Side-chain changes in a minibinder against a mite SH3 domain-binding glutamic acid-rich-like protein

A loop threonine, surrounded in the starting model by the binder's aromatic rings, marks the site studied here on the SH3 domain-binding glutamic acid-rich-like protein of Acariformes. Neighbouring loops offer small side chains and exposed backbone, while helices at the edges carry lysines and glutamates. Every structure and every effect on binding described here is computed, and none is measured.

Target sequence: MVVKIFVSGISASKEVKKHQQRAQFILDSFRIEYEKIDVTEPGFEAEKQLMKEVCKRRNDQTALPPQFFNDDEYCGDWIDFETASEEDILPEFLKLKESPSKPKESEEEHKEDDKVKDKEPDEESDPVNGDN

The starting binder, 71 residues long: FDSEGYLNHVLNKLNNPNLTKDKKMSYAEFFLEDFEAGIKELEEEGAPEEEIEEYRKLYERLKKIVKEKLN

Structure prediction before any mutation:
């Protein structure tokens, strides 16, 4: 079982660059091992085609990085990954663990909405991003 | 945004004799869609029209390069 994140080493989209960097940071924080596949590099043409053929599309756009796989099995895109991270089911999303009926007993819902504040922006991990 | 680096990267793929035409078309399609997403992103966030127009001109250059190289 190998978790793979399909990324684009060069992109005209700020969101693609931001999301794939963020995803790698989150994976590292959870100590999840993964292989980074840069679909713009030589030798990954089959993976680029796989991404186009199996990844979901949104808003009339082709699938954009980051995209997540476990071996050859599609897990989802950035929106799915972010959701799984926020719901604390990242291993299940990445198919590293059976998907339970997720009772999570984690009634942390009282974090009341502003949970969307999302990330403590003052983390040293993203000083450059803050300057944009 | 390094537009010259981006276009050179695309040209390197399209000029690579070790890639089949099908693979070159796959790269071209990927980069065209990537650039289109970048433009949509700028439009949705309300970027200055001057910046958006600059991206549109670069997109037209990219489309011309793809057409010329994959005919």
């Amino acid at each position: 079982m190998v978790v793979k994140i399909f990324v684009s080493g060069i992109s005209a989209s700020k969101e693609v660059k931001k999301h794939q960097q963020r995803a790698q940071f989150i994976l590292d924080s959870f100590r999840i091992e993964y292989e980074k596949i840069d679909v713009t590099e030589p030798g990954f043409e089959a993976e680029k085609q796989l991404m186009k053929e199996v990844c979901k599309r949104r808003n009339d756009q082709t699938a954009l990085p980051p995209q997540f796989f476990n071996d050859d099995e599609y897990c989802g895109d950035w929106i799915d990954f972010e959701t799984a991270s926020e719901e604390d089911i990242l291993p299940e999303f990445l198919k590293l663990k059976e998907s339970p009926s997720k009772p999570k007993e984690s009634e942390e819902e009282h974090k009341e909405d502003d949970k969307v504040k999302d990330k403590e922006p003052d983390e040293e991990s993203d000083p450059v991003n803050g300057d944009n | 945004f390094d537009s010259e680096g981006y276009l050179n990267h695309v040209l390197n793929k399209l000029n690579n004799p070790n890639l089949t035409k099908d693979k070159k078309m796959s790269y071209a399609e990927f980069f065209l869609e990537d650039f289109e997403a970048g433009i949509k992103e700028l439009e949705e966030e309300g970027a200055p029209e001057e910046e958006i127009e600059e991206y549109r001109k670069l997109y037209e250059r990219l489309k011309k390069i793809v057409k010329e190289k994959l005919n």

The binder's first helix presents Y6, H9 and K13 to the target loops containing I10 and T40. Its second helix supplies most other contacts, including Y27, F30 and F31 around target T40, and D34 against target S11 and A12. All changes are in the binder, and each design is compared with the parent sequence, meaning the best one found up to that point.

S26A+D34E+E45R ranks far worse than the starting binder. All the changes lie on the second helix, where S26 hydrogen bonds to target K48, D34 to target S11 and the A12 backbone, and E45 pairs with target K14. Alanine has no hydroxyl, glutamate lengthens the acid's reach, and arginine reverses a charge. The variant cannot be placed reliably on the target, so their separate effects are unknown.

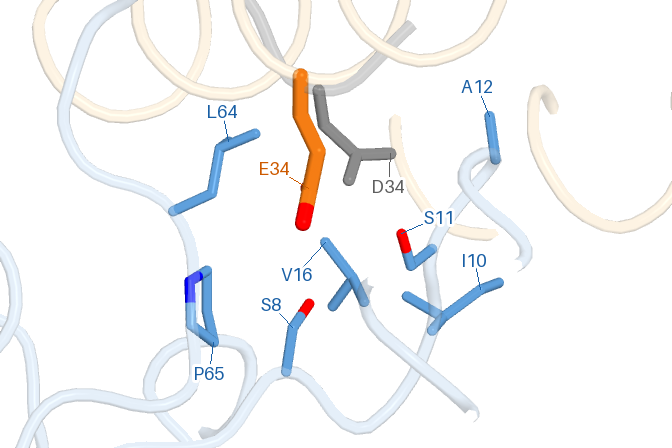
D34E near target S11 and A12, with the variant laid onto the parent's pose (old side chain gray, new one orange, target residues blue). Here and below, any dashes link polar atoms that lie close in one sampled model; the text goes by what most predictions agree on, which may be fewer bonds.

Y6R is expected to reduce affinity sharply. The parent's tyrosine rests against target I10, S11 and A12, whereas the arginine variant has no dependable bound model. A flexible, charged side chain is probably a poor substitute for a broad ring on this uncharged stretch of loop.

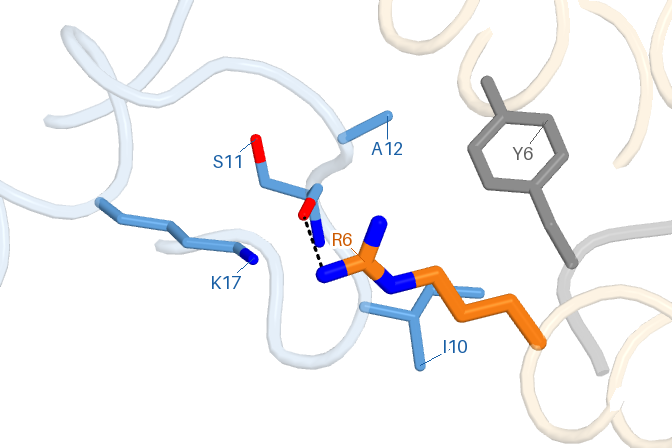
Y6R beside target I10, S11, A12 and K17.

With D34Y+E41D, computed binding goes down steeply. Tyrosine puts a bulky ring where D34 makes its close hydrogen bonds. Further along the helix, aspartate shortens binder E41, which reaches target S13 and the backbone of K14 and E15. Either could disturb the fit, and no convincing complex emerges to distinguish them.

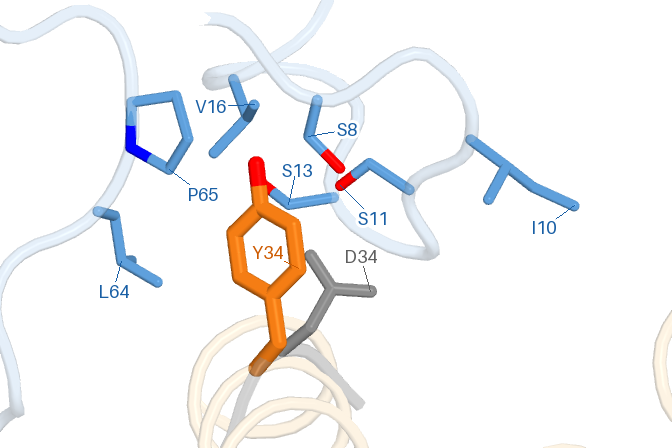
D34Y near target S8, I10, S11 and S13, with the variant superposed on the parent's pose.

H9N+F30T+E33W is much less likely to bind, by the model. In the parent, H9 touches target I10 and hydrogen bonds to the T40 backbone, F30 nestles among target S8, V39, T40, K48, M51 and P65, and E33 lies against target T62. Shrinking the first two while enlarging the third plausibly spoils the match of surfaces, although the variant's placement is too uncertain to tell.

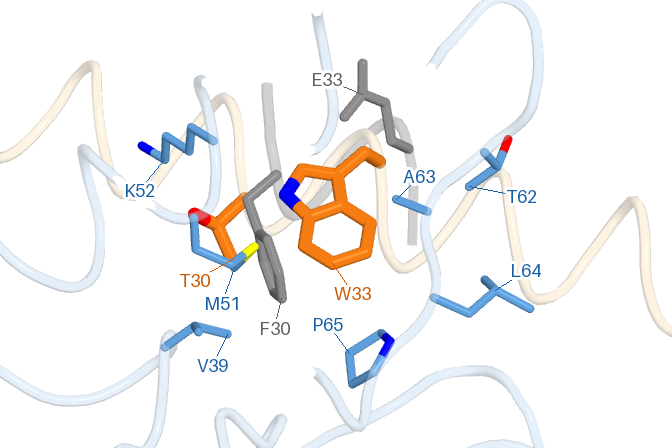
F30T and E33W with target V39, M51, T62 and P65.

E41G ranks better and becomes the parent sequence. Glycine gives up the glutamate's hydrogen bonds to the target's S13 to E15 segment and makes no lasting contact of its own, so the contacts alone do not explain the gain. One possibility is that holding an acid beside target E15 costs more than those bonds return.

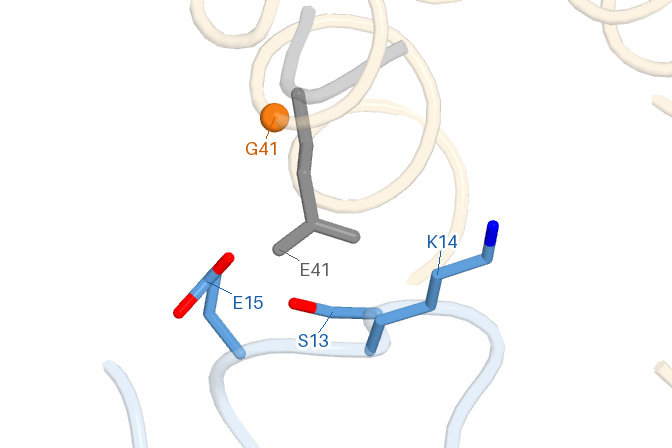
E41G opposite target S13, K14 and E15.

K13S+A37Y is predicted to be harmful. Binder K13 hydrogen bonds to the backbone of target T40, which the short serine only grazes. On the second helix, tyrosine keeps the contact of A37 with target L64 and adds Q61. The added surface may fail to repay the lost reach, or the ring may itself be unwelcome.

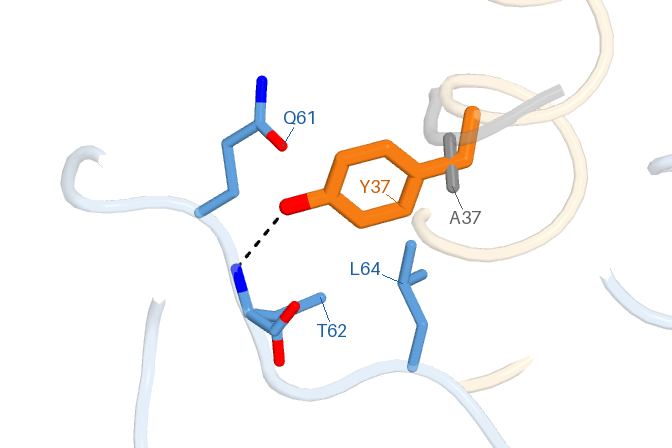
A37Y alongside target Q61, T62 and L64.

Computed binding falls a long way with F30D. The aspartate forms salt bridges with target K48 and K52 but abandons the ring's contacts with S8, V39 and T40, and binder F31 also loses touch with T40. This isolated change suggests that covering the largely nonpolar patch is worth more than pairing with the lysines at its rim.

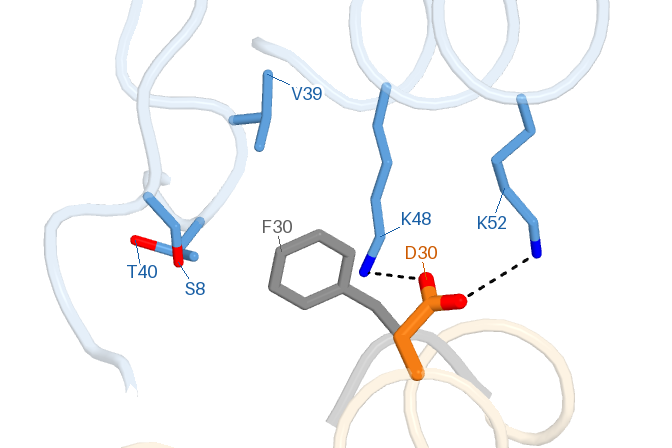
F30D among target S8, V39, T40, K48 and K52.

F30H+G38Y+L42E ranks far below the parent sequence. Histidine keeps a ring at position 30, though a smaller and more polar one. The other changes add bulk where G38 skims target A12 and S13, and charge where L42 skims target K14. With no trustworthy complex, the loss cannot be assigned to histidine alone.

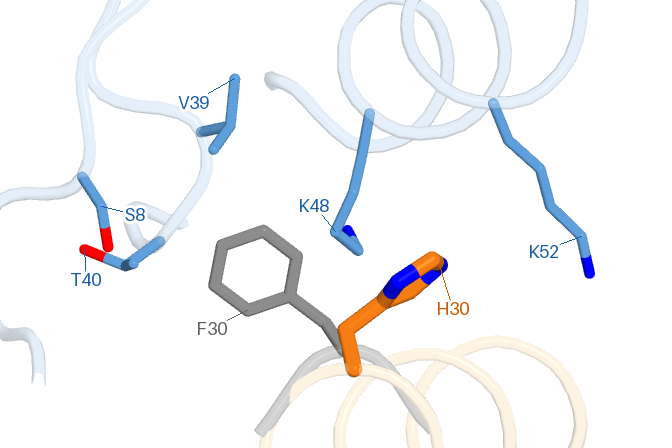
F30H near target V39, T40 and K48, with the variant overlaid on the parent's pose.

For E33S+D34N+K40N, the model makes binding much less likely. Serine shortens the side chain lying on target T62, and binder K40 has only glancing contact with target N59 and Q61 to lose. Asparagine preserves the size of D34 but turns an accepting oxygen into a donor group, which might upset its bonds to target S11 and A12. The bound position is again unresolved.

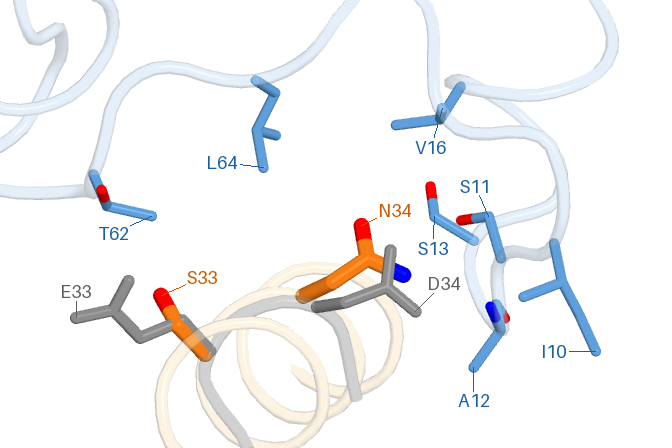
D34N and E33S near target S11, A12 and T62, with the variant placed in the parent's pose.

F1L+Y6F+F31Y is expected to reduce affinity greatly. At the binder's N-terminus, leucine loses the contact of F1 with target A12 and merely brushes K17. F6 retains the tyrosine's partners, while Y31 keeps target T40 but loses I10. These modest differences do not readily account for so large a drop, although removing one hydroxyl and adding another could both matter.

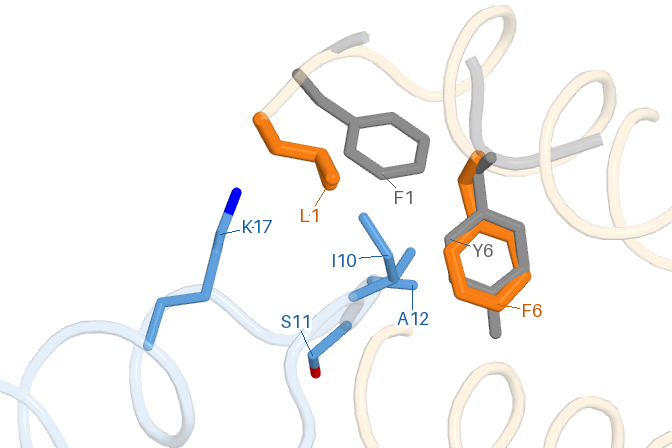
Y6F and F1L next to target I10, S11, A12 and K17.

K13L+S26D+F31M ranks far better and is carried forward. L13 trades a backbone hydrogen bond for contact with target P42, whose nonpolar ring suits leucine, and binder L19 now meets that proline too. D26 forms a salt bridge with target K52, where serine scarcely reached K48. M31 keeps target T40 but not I10. Elsewhere, binder Y27 gains contact with target E41 and a hydrogen bond to K48, while F30 leaves K48. The gain belongs to the combination and may reflect a better seating around the T40 loop.

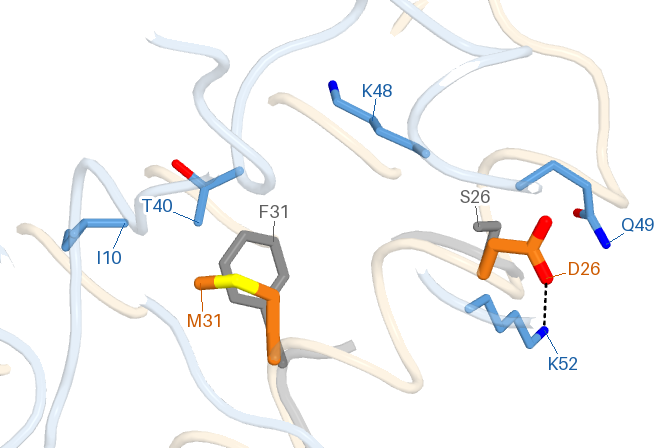
F31M and S26D facing target I10, T40, K48 and K52.

Computed binding goes down with K23P+F35Y. Proline largely gives up the contact of K23 with target E45 and, lacking a backbone NH, may also disturb the second helix. Y35 meets target A12 just as phenylalanine does, so the visible loss is at position 23, though a cost from the new hydroxyl cannot be excluded.

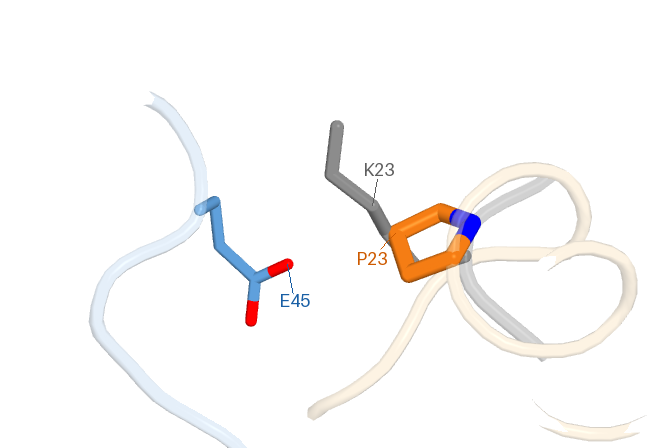
K23P beside target E45.

H9V+L19E+E33S is predicted to be very harmful. V9 still touches target I10 but loses T40 and its backbone hydrogen bond. E19 replaces a loop leucine's contact with target P42 by a negative charge close to target E45, and S33 touches target T62 without hydrogen bonding. Binder Y27 also loses its bonds to target E41 and E45. New contacts of binder Y27 with T40 and M31 with I10 apparently cannot compensate.

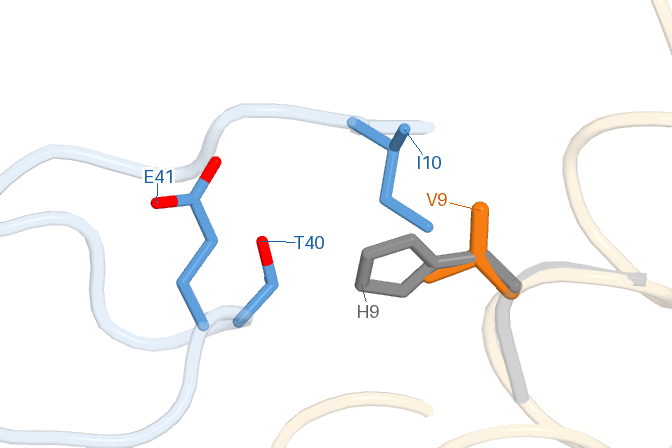
H9V with target I10, T40 and E41.

F1M+E33Q is expected to enhance affinity and provides the next parent sequence. M1 keeps the contact with target A12, and Q33 stays against target T62 without the glutamate's hydrogen bond. No new contact explains the improvement. A flexible methionine might settle more easily, or a neutral amide might be cheaper to bury than an acid.

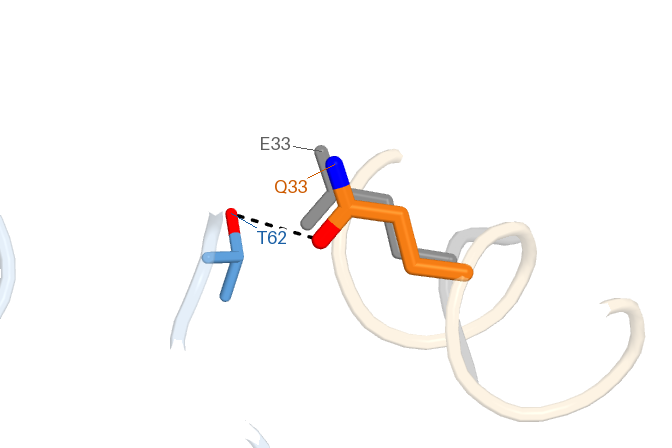
E33Q against target T62.

K23Q+F30D+E49Q ranks worse. Q23 remains against target E45 but loses the hydrogen bond to target Q49, while position 49, on the binder's third helix, stays clear of the target. D30 again pairs with target K48 and K52, surrendering S8, V39, T40 and P65. Binder D26 gains polar partners, but H9, L19 and Y27 each lose contact with part of the T40 loop. The pattern echoes F30D alone, with charge pairs seemingly unable to replace packing.

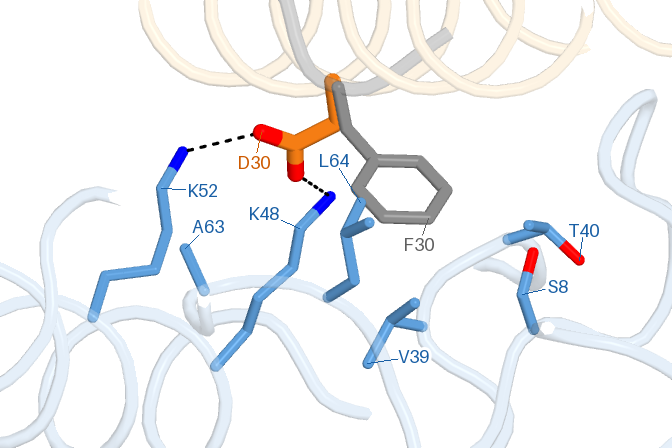
F30D between target V39, T40, K48 and K52.

D26S is predicted to be harmless, with no gain either, and is not retained. Serine replaces the salt bridge to target K52 with a hydrogen bond, and binder A37 picks up target L64. A small polar group appears sufficient here, which suggests that the earlier gain from K13L+S26D+F31M owes little to the aspartate's charge.

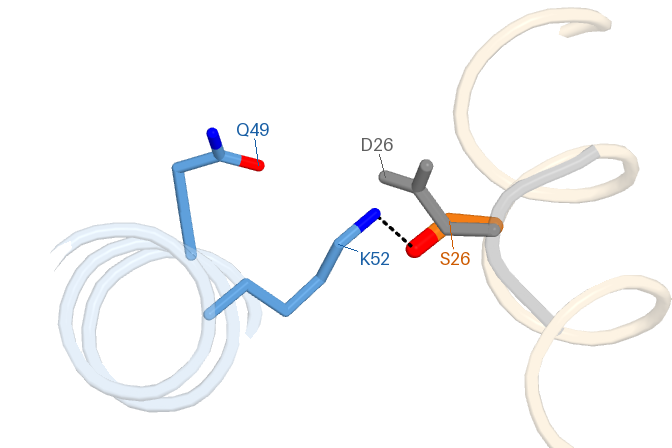
D26S near target Q49 and K52.

K23R leaves computed binding essentially unchanged, and the lysine stays. Arginine forms a salt bridge with target E45 in place of the hydrogen bond to target Q49. Binder E29 pairs with target K52 and binder Y27 gains packing against target E45, but L19 loses target P42. These exchanges appear to cancel.

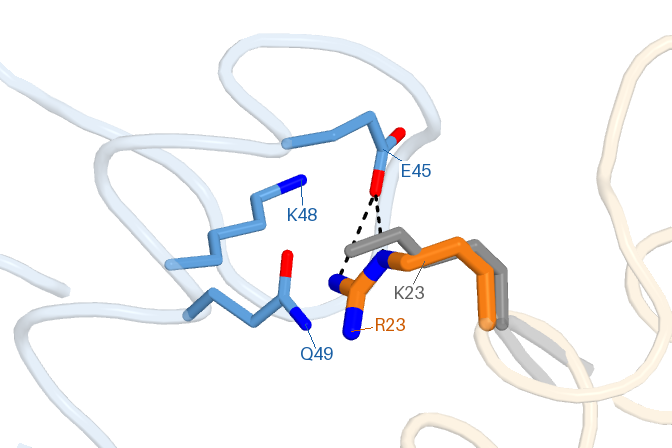
K23R opposite target E45, K48 and Q49.

L13F+E29Y+D34Q is far less likely to bind, by the model. Phenylalanine enlarges the side chain on target P42, tyrosine replaces a glutamate with no stable target partner, and glutamine lengthens and neutralizes D34. No reliable complex is obtained, as with every other design that alters D34, although each of those also carries other changes.

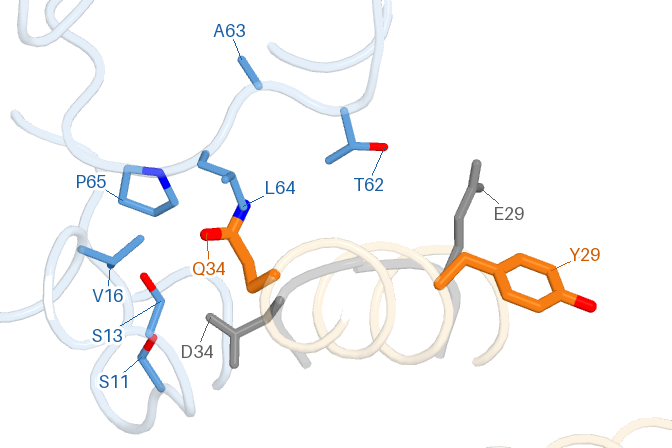
D34Q and E29Y near target S11, T62 and P65, with the variant set onto the parent's pose.

The best design overall is therefore F1M+K13L+S26D+F31M+E33Q+E41G. It ranks far better than the starting binder, and its interface is predicted with confidence.

Its sequence: MDSEGYLNHVLNLLNNPNLTKDKKMDYAEFMLQDFEAGIKGLEEEGAPEEEIEEYRKLYERLKKIVKEKLN

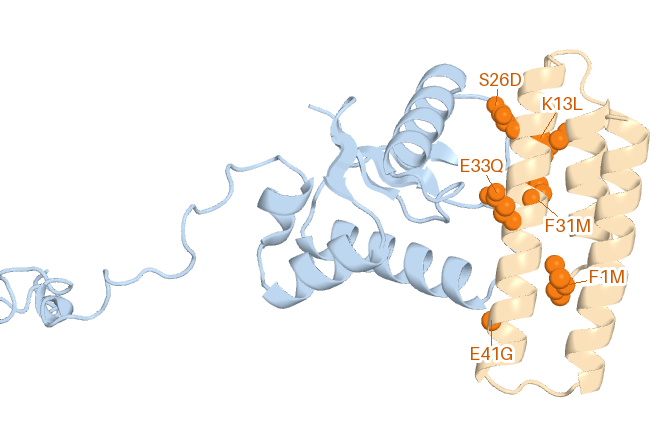
The whole final complex, with the target pale blue, the binder pale orange and side chains that differ from the start as orange spheres.

For this target, the predictions favor close coverage of the loops, anchored by a few hydrogen bonds. The clearest preferences are for aromatic side chains at binder position 6, tyrosine against target I10 to A12, and position 30, phenylalanine against target V39, T40 and P65. Binder H9 and Y27 hydrogen bond to the backbone of the T40 loop, and the short acid D34 to target S11 and A12, although none is tested alone. The best model also has leucines at 13 and 19 on target P42, methionines at 1 and 31, and glutamine at 33, all supported only in combination.

At the edges, the predictions accept lysine or arginine at binder position 23 and aspartate or serine at 26, and prefer glycine to glutamate at 41. They argue against charged replacements for Y6 or F30 and, less directly, against altering D34, placing proline at 23 or bringing an acid near target E45. An added salt bridge is not in itself predicted to help, least of all when it costs packing around target T40.